Target: cupin type-2 domain-containing protein from Azoarcus, MTVVLPLLDLTALPVEIRADGAVRLIRASRAAGLERLGCMLTELAPGHAAWQRHAHRNNDELVYVLAGRGEAEYGERGERRISIAAGDLLCFPASAAAGAHRLVNTGGEILRYLAVSSMLAPDVVEYPDGGKLGLYLGAAPGGSAERRQETLYFRRRDAVAYED
Starting binder, a 69-residue minibinder: DEDDFFDDEDDLYSDEGAYYSVAYRIAKKYTGEKNAQEYMNAFWQMVYDGMSNSEALKVLKEMIKNGEV

Here is the predicted structure of the unmutated complex.
């Protein structure tokens, strides 16, 4: 009988450096065999964010801040600025653009947080700053490459009527 | 009288985030994009372990000069 230990050594997992060095990511969920949850350790250099402001229409997301401080830019226009620091839990249920969020390191030290999300497919992601939608078929954003079918981006202004 | 890989004077930036862009640019320039990931990860680890950004940049330059990561 094989014993499968549930403890991950995050220091042994592959690291992804993005944003010209300013973002460090460790994708824990796939290494753990999780299919229904995404789990990612995210670290931001001062003044940086990992993602543009966005909302998931079909997936919940939560963020637990492990170290440092920053702001959540929240809302369709980012009109709410919410201070965050170590120990804070942010919860972003599935929503339209009114729940769009972006985390920015506004401190002088590394901002470190754990992001956990559901991984339901399909998903539609709203990107209000660019007036865009992302359609994710087969897998959620960041989900299984094997299950991914299609990812398409649309500008809202190009929408057509059903009858056209 | 070996040419210095880098300027021996410390780089100082008022924006703490600038050290990350500079570190990545230097690592990519001298070691290529694939190796830059490993060097940049080492930079992040040094800062995480308590080193200042400016000191971590100095150590990173030495690591690149010596081919160590």
């Amino acid at each position: 009988m094989t014993v499968v230990l549930p403890l991950l050594d995050l220091t042994a997992l592959p690291v992804e450096i993005r944003a010209d060095g300013a973002v460090r990511l460790i994708r824990a969920s796939r290494a753990a065999g999780l299919e229904r949850l995404g789990c990612m350790l995210t670290e931001l250099a001062p003044g940086h964010a990992a993602w543009q402001r966005h909302a998931h229409r079909n997936n919940d997301e939560l963020v637990y801040v492990l170290a440092g401080r920053g702001e959540a830019e929240y809302g369709e226009r980012g009109e709410r600025r919410i201070s965050i620091a170590a120990g804070d839990l942010l919860c972003f249920p599935a929503s339209a653009a009114a729940g769009a969020h972006r985390l920015v390191n506004t401190g002088g030290e590394i901002l470190r947080y754990l992001a956990v999300s559901s991984m339901l497919a399909p998903d539609v992601v709203e990107y209000p700053d660019g007036g865009k939608l992302g359609l994710y078929l087969g897998a959620a954003p960041g989900g299984s490459a094997e299950r991914r079918q299609e990812t398409l981006y649309f500008r809202r202004r190009d929408a057509v009527a059903y009858e056209d | 009288d070996e040419d210095d890989f880098f300027d021996d004077e410390d780089d100082l930036y008022s924006d703490e985030g600038a050290y990350y862009s500079v570190a990545y640019r230097i690592a990519k320039k001298y070691t290529g994009e694939k190796n830059a990931q490993e060097y940049m990860n080492a930079f992040w680890q040094m800062v995480y372990d308590g080193m200042s950004n400016s000191e971590a940049l100095k150590v990173l330059k030495e690591m690149i000069k010596n081919g160590e990561v």

Every structure and binding outcome described here was estimated by computation from predicted interfaces; none has been measured.

### Q37V and M40E

The first design changed two neighbouring positions on the binder's third helix, Q37V and M40E. Together they were predicted to weaken binding severely, and the starting binder remained the reference. There, Gln37 hydrogen-bonded to the backbone of the target's Ile17 and packed against that residue, while Met40 lay against the target's Ile17 and Gly21. No reliable placement was predicted for the altered binder. Valine cannot form a side-chain hydrogen bond, and glutamate puts a charge beside a nonpolar isoleucine; either could have contributed.

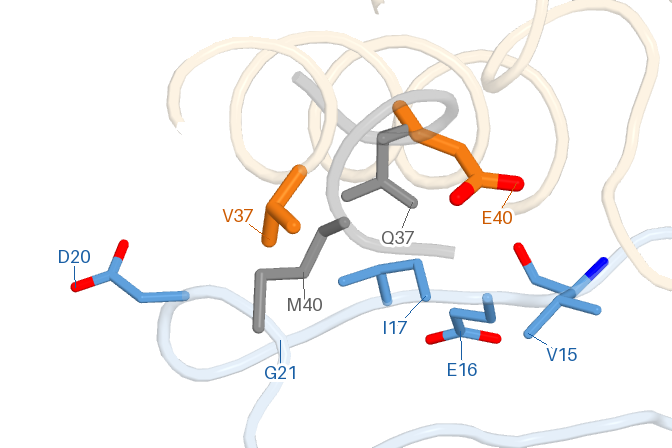
Close-up of Q37V and M40E with target residues Val15, Glu16, Ile17, Asp20 and Gly21; old side chains are gray, new ones orange and the target's residues blue. Each close-up shows one of several predicted models, with close polar atoms joined by dashes; the text goes by what most predictions agree on, which may be fewer bonds.

### S21A and Q37E

This design paired S21A, on the second helix, with Q37E, on the third. Predicted affinity decreased, so the reference was unchanged. Residue 21 lay at the edge of the interface, only brushing the target's Asp20 before and after. Glu37 still packed against the target's Ile17 but lost the hydrogen bond to its backbone. Elsewhere, the binder's Asn41 lost its contacts with the target's Val15 and Arg24, while Tyr48 gained contacts with Glu43 and Ile110. The lost polar contacts probably outweighed those gains, though the two replacements cannot be separated.

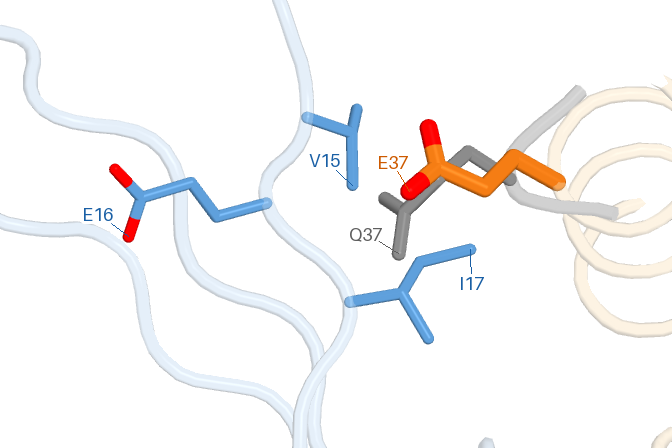
Close-up of Q37E with target residues Val15, Glu16 and Ile17.

### Q37S and M40D

Here the same two third-helix positions received short polar side chains, Q37S and M40D. The pair was predicted to be very harmful, and the starting binder stayed as the reference. Gln37's hydrogen bond and packing at the target's Ile17, and Met40's packing on Ile17 and Gly21, had no dependable counterpart in the new prediction. Serine is much shorter than glutamine, and aspartate brings a charge to a place where methionine had been nonpolar. Both changes plausibly cost binding, in unknown proportion.

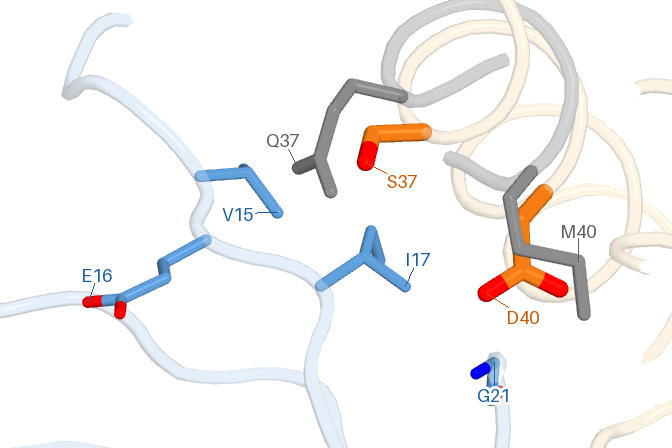
Close-up of M40D and Q37S, laid onto the earlier design's pose, with target residues Val15, Glu16, Ile17 and Gly21.

### G17S and M40T

G17S, on the second helix, was combined with M40T, on the third. The design was predicted to bind more weakly than the reference, which was kept. Gly17 had only grazed the target's Pro46 and His48; Ser17 packed against Pro46. In the same region, however, the binder's Glu16 lost its own contact with Pro46. Thr40 kept Ile17 but no longer reached Gly21, as might be expected of a shorter side chain. The binder's Tyr20 gained the target's Ile110 while Val47 lost it, so contacts were largely exchanged rather than added.

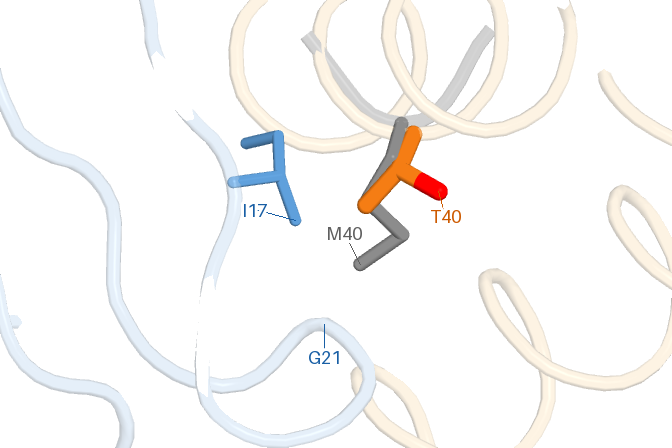
Close-up of M40T with target residues Ile17 and Gly21.

### F6Y

F6Y was a single replacement on the first helix, away from the interface. It was predicted to be harmless, with binding about the same, and was not carried forward. Neither Phe6 nor Tyr6 made a steady contact with the target. The replacement adds a hydroxyl to an aromatic ring that the target does not touch, which fits the absence of a clear effect.

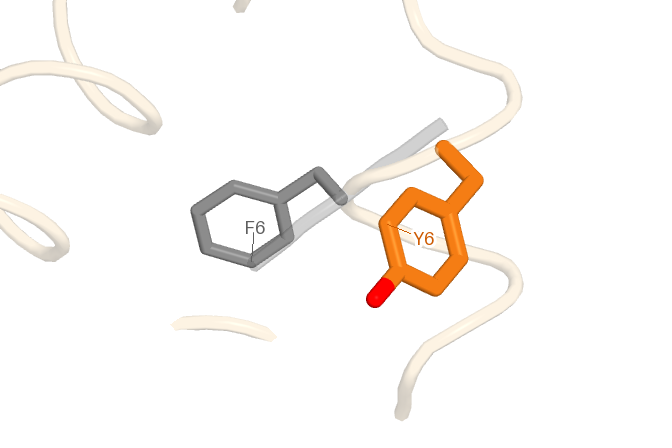
Close-up of F6Y, the old binder laid onto the new pose, with no target residue near enough to be drawn.

### Y24M and W44F

Two aromatic residues changed together: Y24M on the second helix and W44F on the third. Predicted affinity decreased greatly, and the reference stood. Tyr24 had packed against the target's Ile17, Asp20 and Gly21. Trp44 had the broadest contact in the binder: it hydrogen-bonded to the backbone of the target's Gly21 and packed across Ala22, Val23, Arg24, Glu43, Leu44, Ala45 and Ile110. No trustworthy pose remained after the change. Phenylalanine is smaller than tryptophan and cannot hydrogen-bond through its side chain, a likely but not isolated part of the loss.

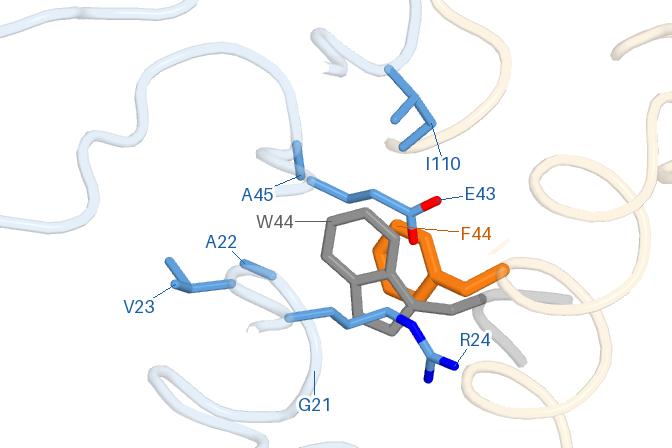
Close-up of W44F with target residues Gly21, Ala22, Val23, Arg24, Glu43, Ala45 and Ile110.

### Q37R and M40L

The next third-helix pair was Q37R and M40L. It was predicted to impair binding, and the starting binder remained the reference. Arg37 still packed on the target's Ile17, but its hydrogen bond went to the backbone of Val15 instead. Leu40 preserved Met40's contacts with Ile17 and Gly21. The binder's Lys28 even gained a salt bridge with the target's Asp20, while Asn41 lost Val15 and Trp44 lost Val23. New charged contacts evidently did not guarantee a better prediction; the displaced hydrogen bond and lost packing may have mattered more.

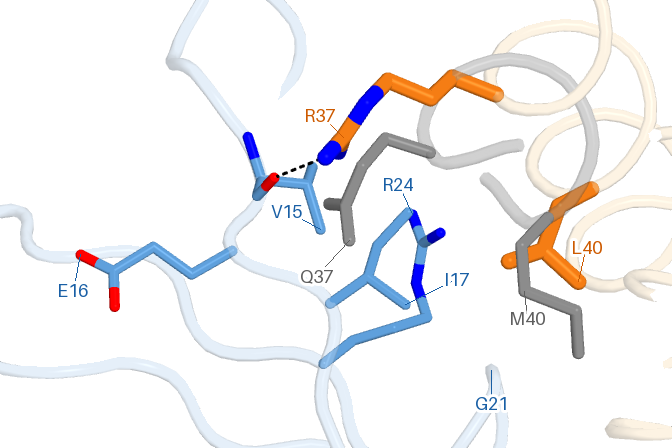
Close-up of Q37R and M40L with target residues Val15, Glu16, Ile17, Gly21 and Arg24.

### Y24T

Y24T tested the second-helix tyrosine alone. This one replacement was predicted to weaken binding drastically and was not kept. Tyr24's ring had covered the target's Ile17, Asp20 and Gly21, and with threonine no reliable pose was obtained. Because nothing else changed, the loss can be assigned to this position. Threonine is small and has no aromatic ring, so it probably could not replace the contact surface.

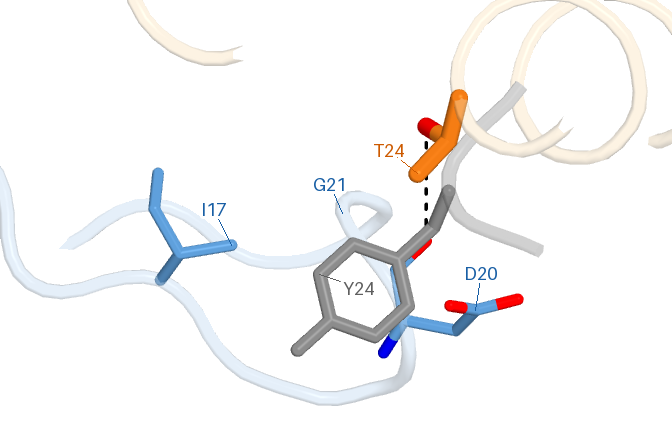
Close-up of Y24T with target residues Ile17, Asp20 and Gly21.

### E16Q and N41L

E16Q, on the second helix, was joined with N41L, on the third. The design was predicted to bind less tightly, leaving the reference in place. Gln16 retained Glu16's packing on the target's Pro46. Leu41 kept Val15 and added Ile17, but gave up Asn41's hydrogen bond to the target's Arg24. Tyr20 also lost Pro46, and Trp44 lost Leu44 and Ala45, despite a new contact between the binder's Tyr48 and the target's Glu43. Leucine cannot satisfy arginine with a hydrogen bond, which may explain part of the decline.

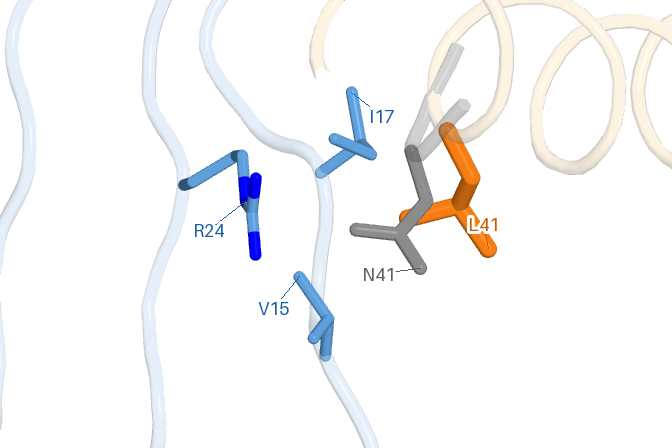
Close-up of N41L with target residues Val15, Ile17 and Arg24.

### D15N and Q45F

D15N lay in the loop before the second helix, and Q45F on the third helix. Together they were predicted to impair binding, and neither was carried forward. Both positions were peripheral: residue 15 only skimmed the target's Pro46 and residue 45 its Arg24, before and after. Elsewhere, the binder's Tyr48 exchanged its hydrogen bond with the target's Arg112 for one with Glu43, and Tyr20 gained Ala22. These contacts do not clearly explain the weaker prediction.

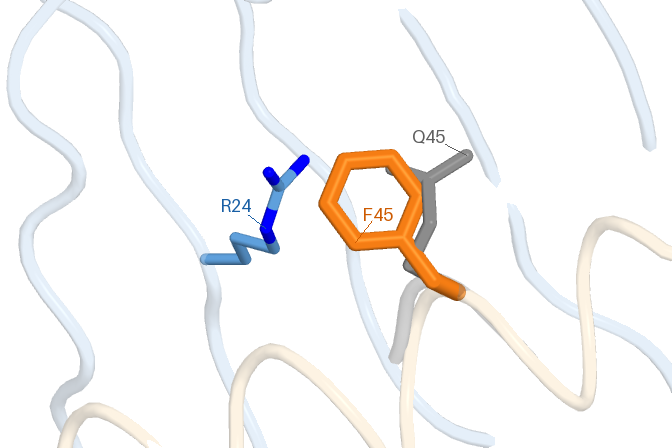
Close-up of Q45F with target residue Arg24.

### S21V and M40S

This design combined S21V, on the second helix, with M40S, on the third. It was predicted to improve binding and became the new reference, with both replacements carried forward. Val21 still touched the target only lightly, but its reach extended from Asp20 to Ala22 and His48. Ser40 kept Ile17 and released Gly21. Tyr20 gained Ile110 as Val47 lost it, and Tyr48 moved its hydrogen bond from the target's Arg112 to Glu43. Valine's larger nonpolar side chain may suit the neighbourhood of Ala22, but the pair's benefit cannot be divided.

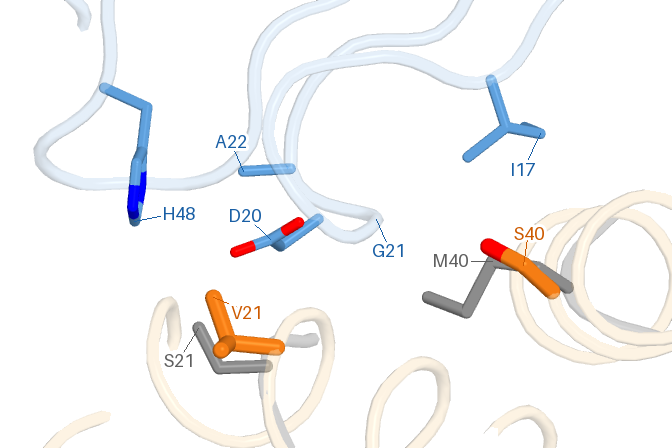
Close-up of M40S and S21V with target residues Ile17, Asp20, Gly21, Ala22 and His48.

### Y20F

Y20F, made in the new reference, removed one hydroxyl from the second helix. Predicted affinity was essentially unchanged, and the replacement was not adopted here. Phe20 packed against the target's Ala45, Pro46 and Ile110 just as Tyr20 had, and the binder's Val47 regained Ile110. The aromatic ring probably supplies most of what this nonpolar patch uses, making the hydroxyl dispensable.

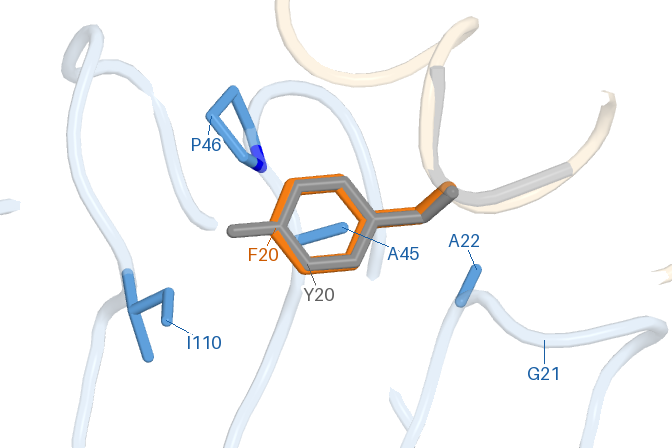
Close-up of Y20F with target residues Gly21, Ala22, Ala45, Pro46 and Ile110.

### F6Y and Y20F

F6Y and Y20F were then introduced together. The combination was predicted to strengthen binding, and both joined S21V and M40S in the reference. Residue 6 still made no steady contact with the target. Phe20 kept the aromatic packing on Ala45, Pro46 and Ile110, and Val47 again reached Ile110. These are the same interface changes listed for Y20F alone, so the contacts do not explain why the pair fared better.

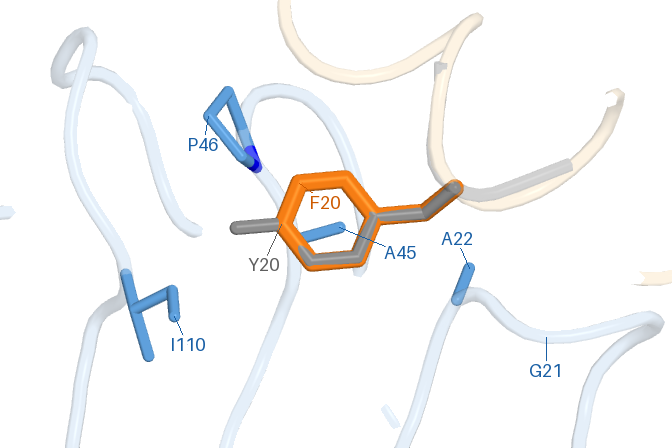
Close-up of Y20F with target residues Gly21, Ala22, Ala45, Pro46 and Ile110.

### Q37M and W44F

Q37M and W44F changed two contact residues on the third helix. The design was predicted to bind far more weakly, and the reference did not move. Gln37 had supplied the hydrogen bond to the backbone of the target's Ile17, and Trp44 the one to Gly21 along with its broad packing. Neither methionine nor phenylalanine can make such side-chain hydrogen bonds. That shared deficit may underlie the loss of a dependable pose, though the design does not show which position mattered more.

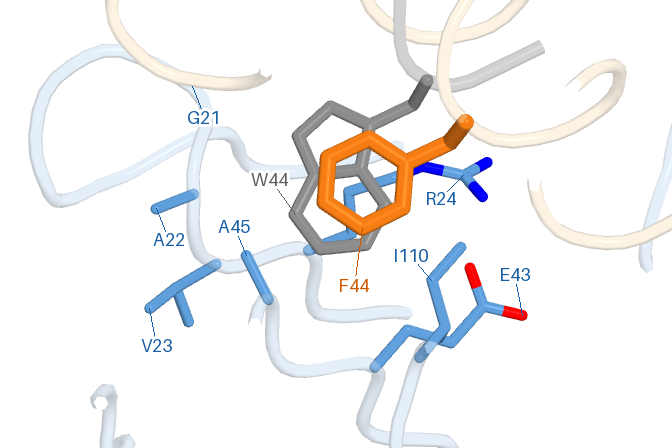
Close-up of W44F with target residues Gly21, Ala22, Val23, Arg24, Glu43, Ala45 and Ile110.

### F20Y and V21S

F20Y and V21S restored the starting side chains at two adjacent second-helix positions. Predicted affinity decreased, so Phe20 and Val21 stayed in the reference. Tyr20 kept every packing contact made by Phe20. Ser21 retained only a faint touch on the target's Asp20, losing Ala22 and His48, and the binder's Arg25 lost its salt bridge with Asp20. The smaller, polar serine may have been the costlier change, but the pair does not prove it.

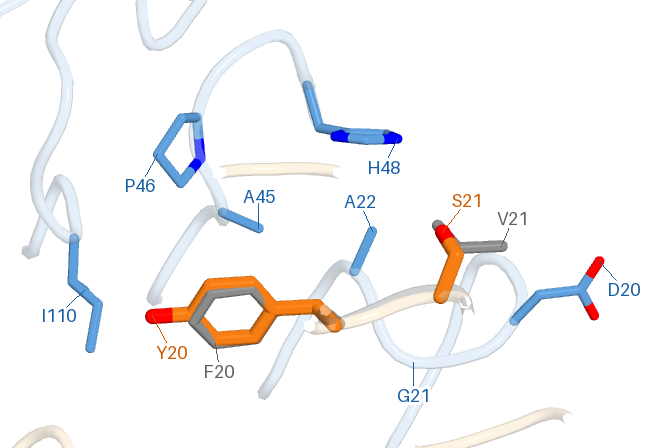
Close-up of F20Y and V21S with target residues Asp20, Gly21, Ala22, Ala45, Pro46, His48 and Ile110.

### Y48L

Y48L replaced a tyrosine near the end of the third helix. Alone, it was predicted to be helpful and was carried forward into a new reference. Tyr48 had hydrogen-bonded to the target's Glu43 and Arg112 and packed on both, as well as on Ile110. Leu48 kept the packing on Glu43 and Ile110 but lost both hydrogen bonds and the contact with Arg112. Leucine's nonpolar side chain may suit Ile110 well enough to offset those polar losses.

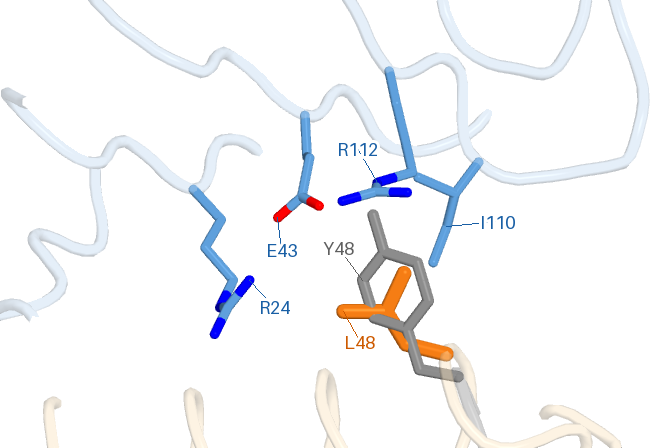
Close-up of Y48L with target residues Arg24, Glu43, Ile110 and Arg112.

### A18S and V21S

A18S and V21S placed two serines on the second helix. They were predicted to be markedly harmful, and the reference kept Ala18 and Val21. Ala18 had made no steady contact, whereas Ser18 brushed the target's Ala45. Ser21 hydrogen-bonded to the backbone of the target's Asp20 but lost Val21's light touches on Ala22 and His48; the binder's Glu16 also lost Pro46. One new hydrogen bond evidently did not compensate, and the contacts alone do not account for so large a drop.

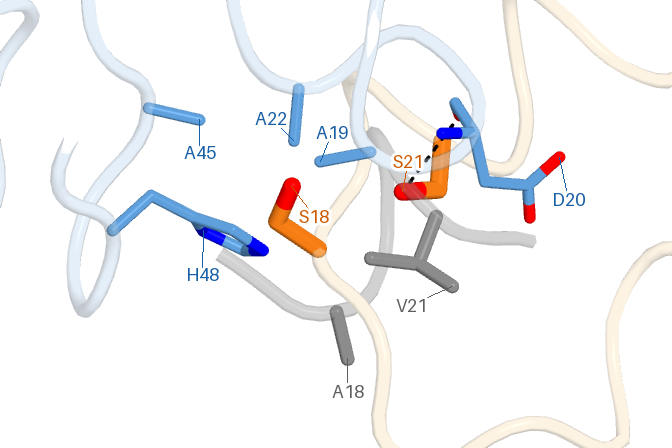
Close-up of V21S and A18S with target residues Ala19, Asp20, Ala22, Ala45 and His48.

### The final binder and its lessons

The best design overall carried F6Y, Y20F, S21V, M40S and Y48L, and was predicted to bind far more tightly than the starting binder.

Final binder: DEDDFYDDEDDLYSDEGAYFVVAYRIAKKYTGEKNAQEYSNAFWQMVLDGMSNSEALKVLKEMIKNGEV

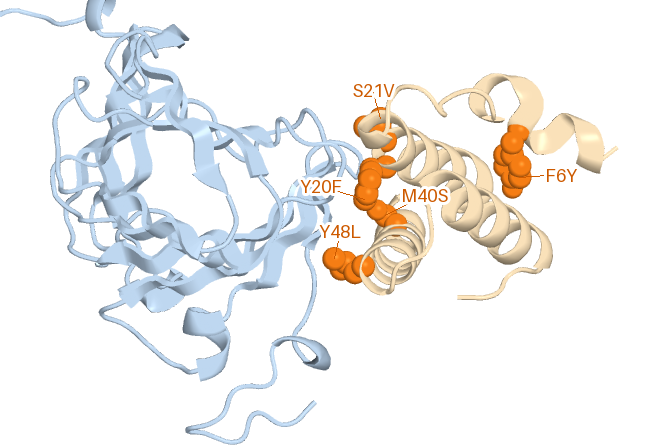
The whole final complex, with the target pale blue, the binder pale orange and the side chains that differ from the start shown as orange spheres.

The predictions favor a binder that lays two helices against this target and keeps a few demanding contacts. Tyr24 is the clearest: threonine alone was severely damaging, so a large aromatic side chain is favored over Ile17, Asp20 and Gly21. Trp44 appears equally important for its broad packing and its hydrogen bond to Gly21's backbone, although W44F was only tried alongside other changes. Gln37 is best retained for its hydrogen bond to Ile17's backbone; every replacement there accompanied a weaker prediction, but never alone.

Position 20 needs an aromatic ring against Ala45, Pro46 and Ile110, with or without a hydroxyl. Position 48 favors nonpolar leucine, even at the cost of hydrogen bonds. Valine looks preferable to serine or alanine at position 21, and serine is acceptable at position 40, but those lessons rest on paired changes. Asn41 is worth keeping for its hydrogen bond to Arg24, with the same caution.

What the predictions advise against is shrinking Tyr24, trimming Trp44, or placing acidic side chains at position 40 beside Ile17. They also warn against counting new polar contacts as gains when established packing is lost.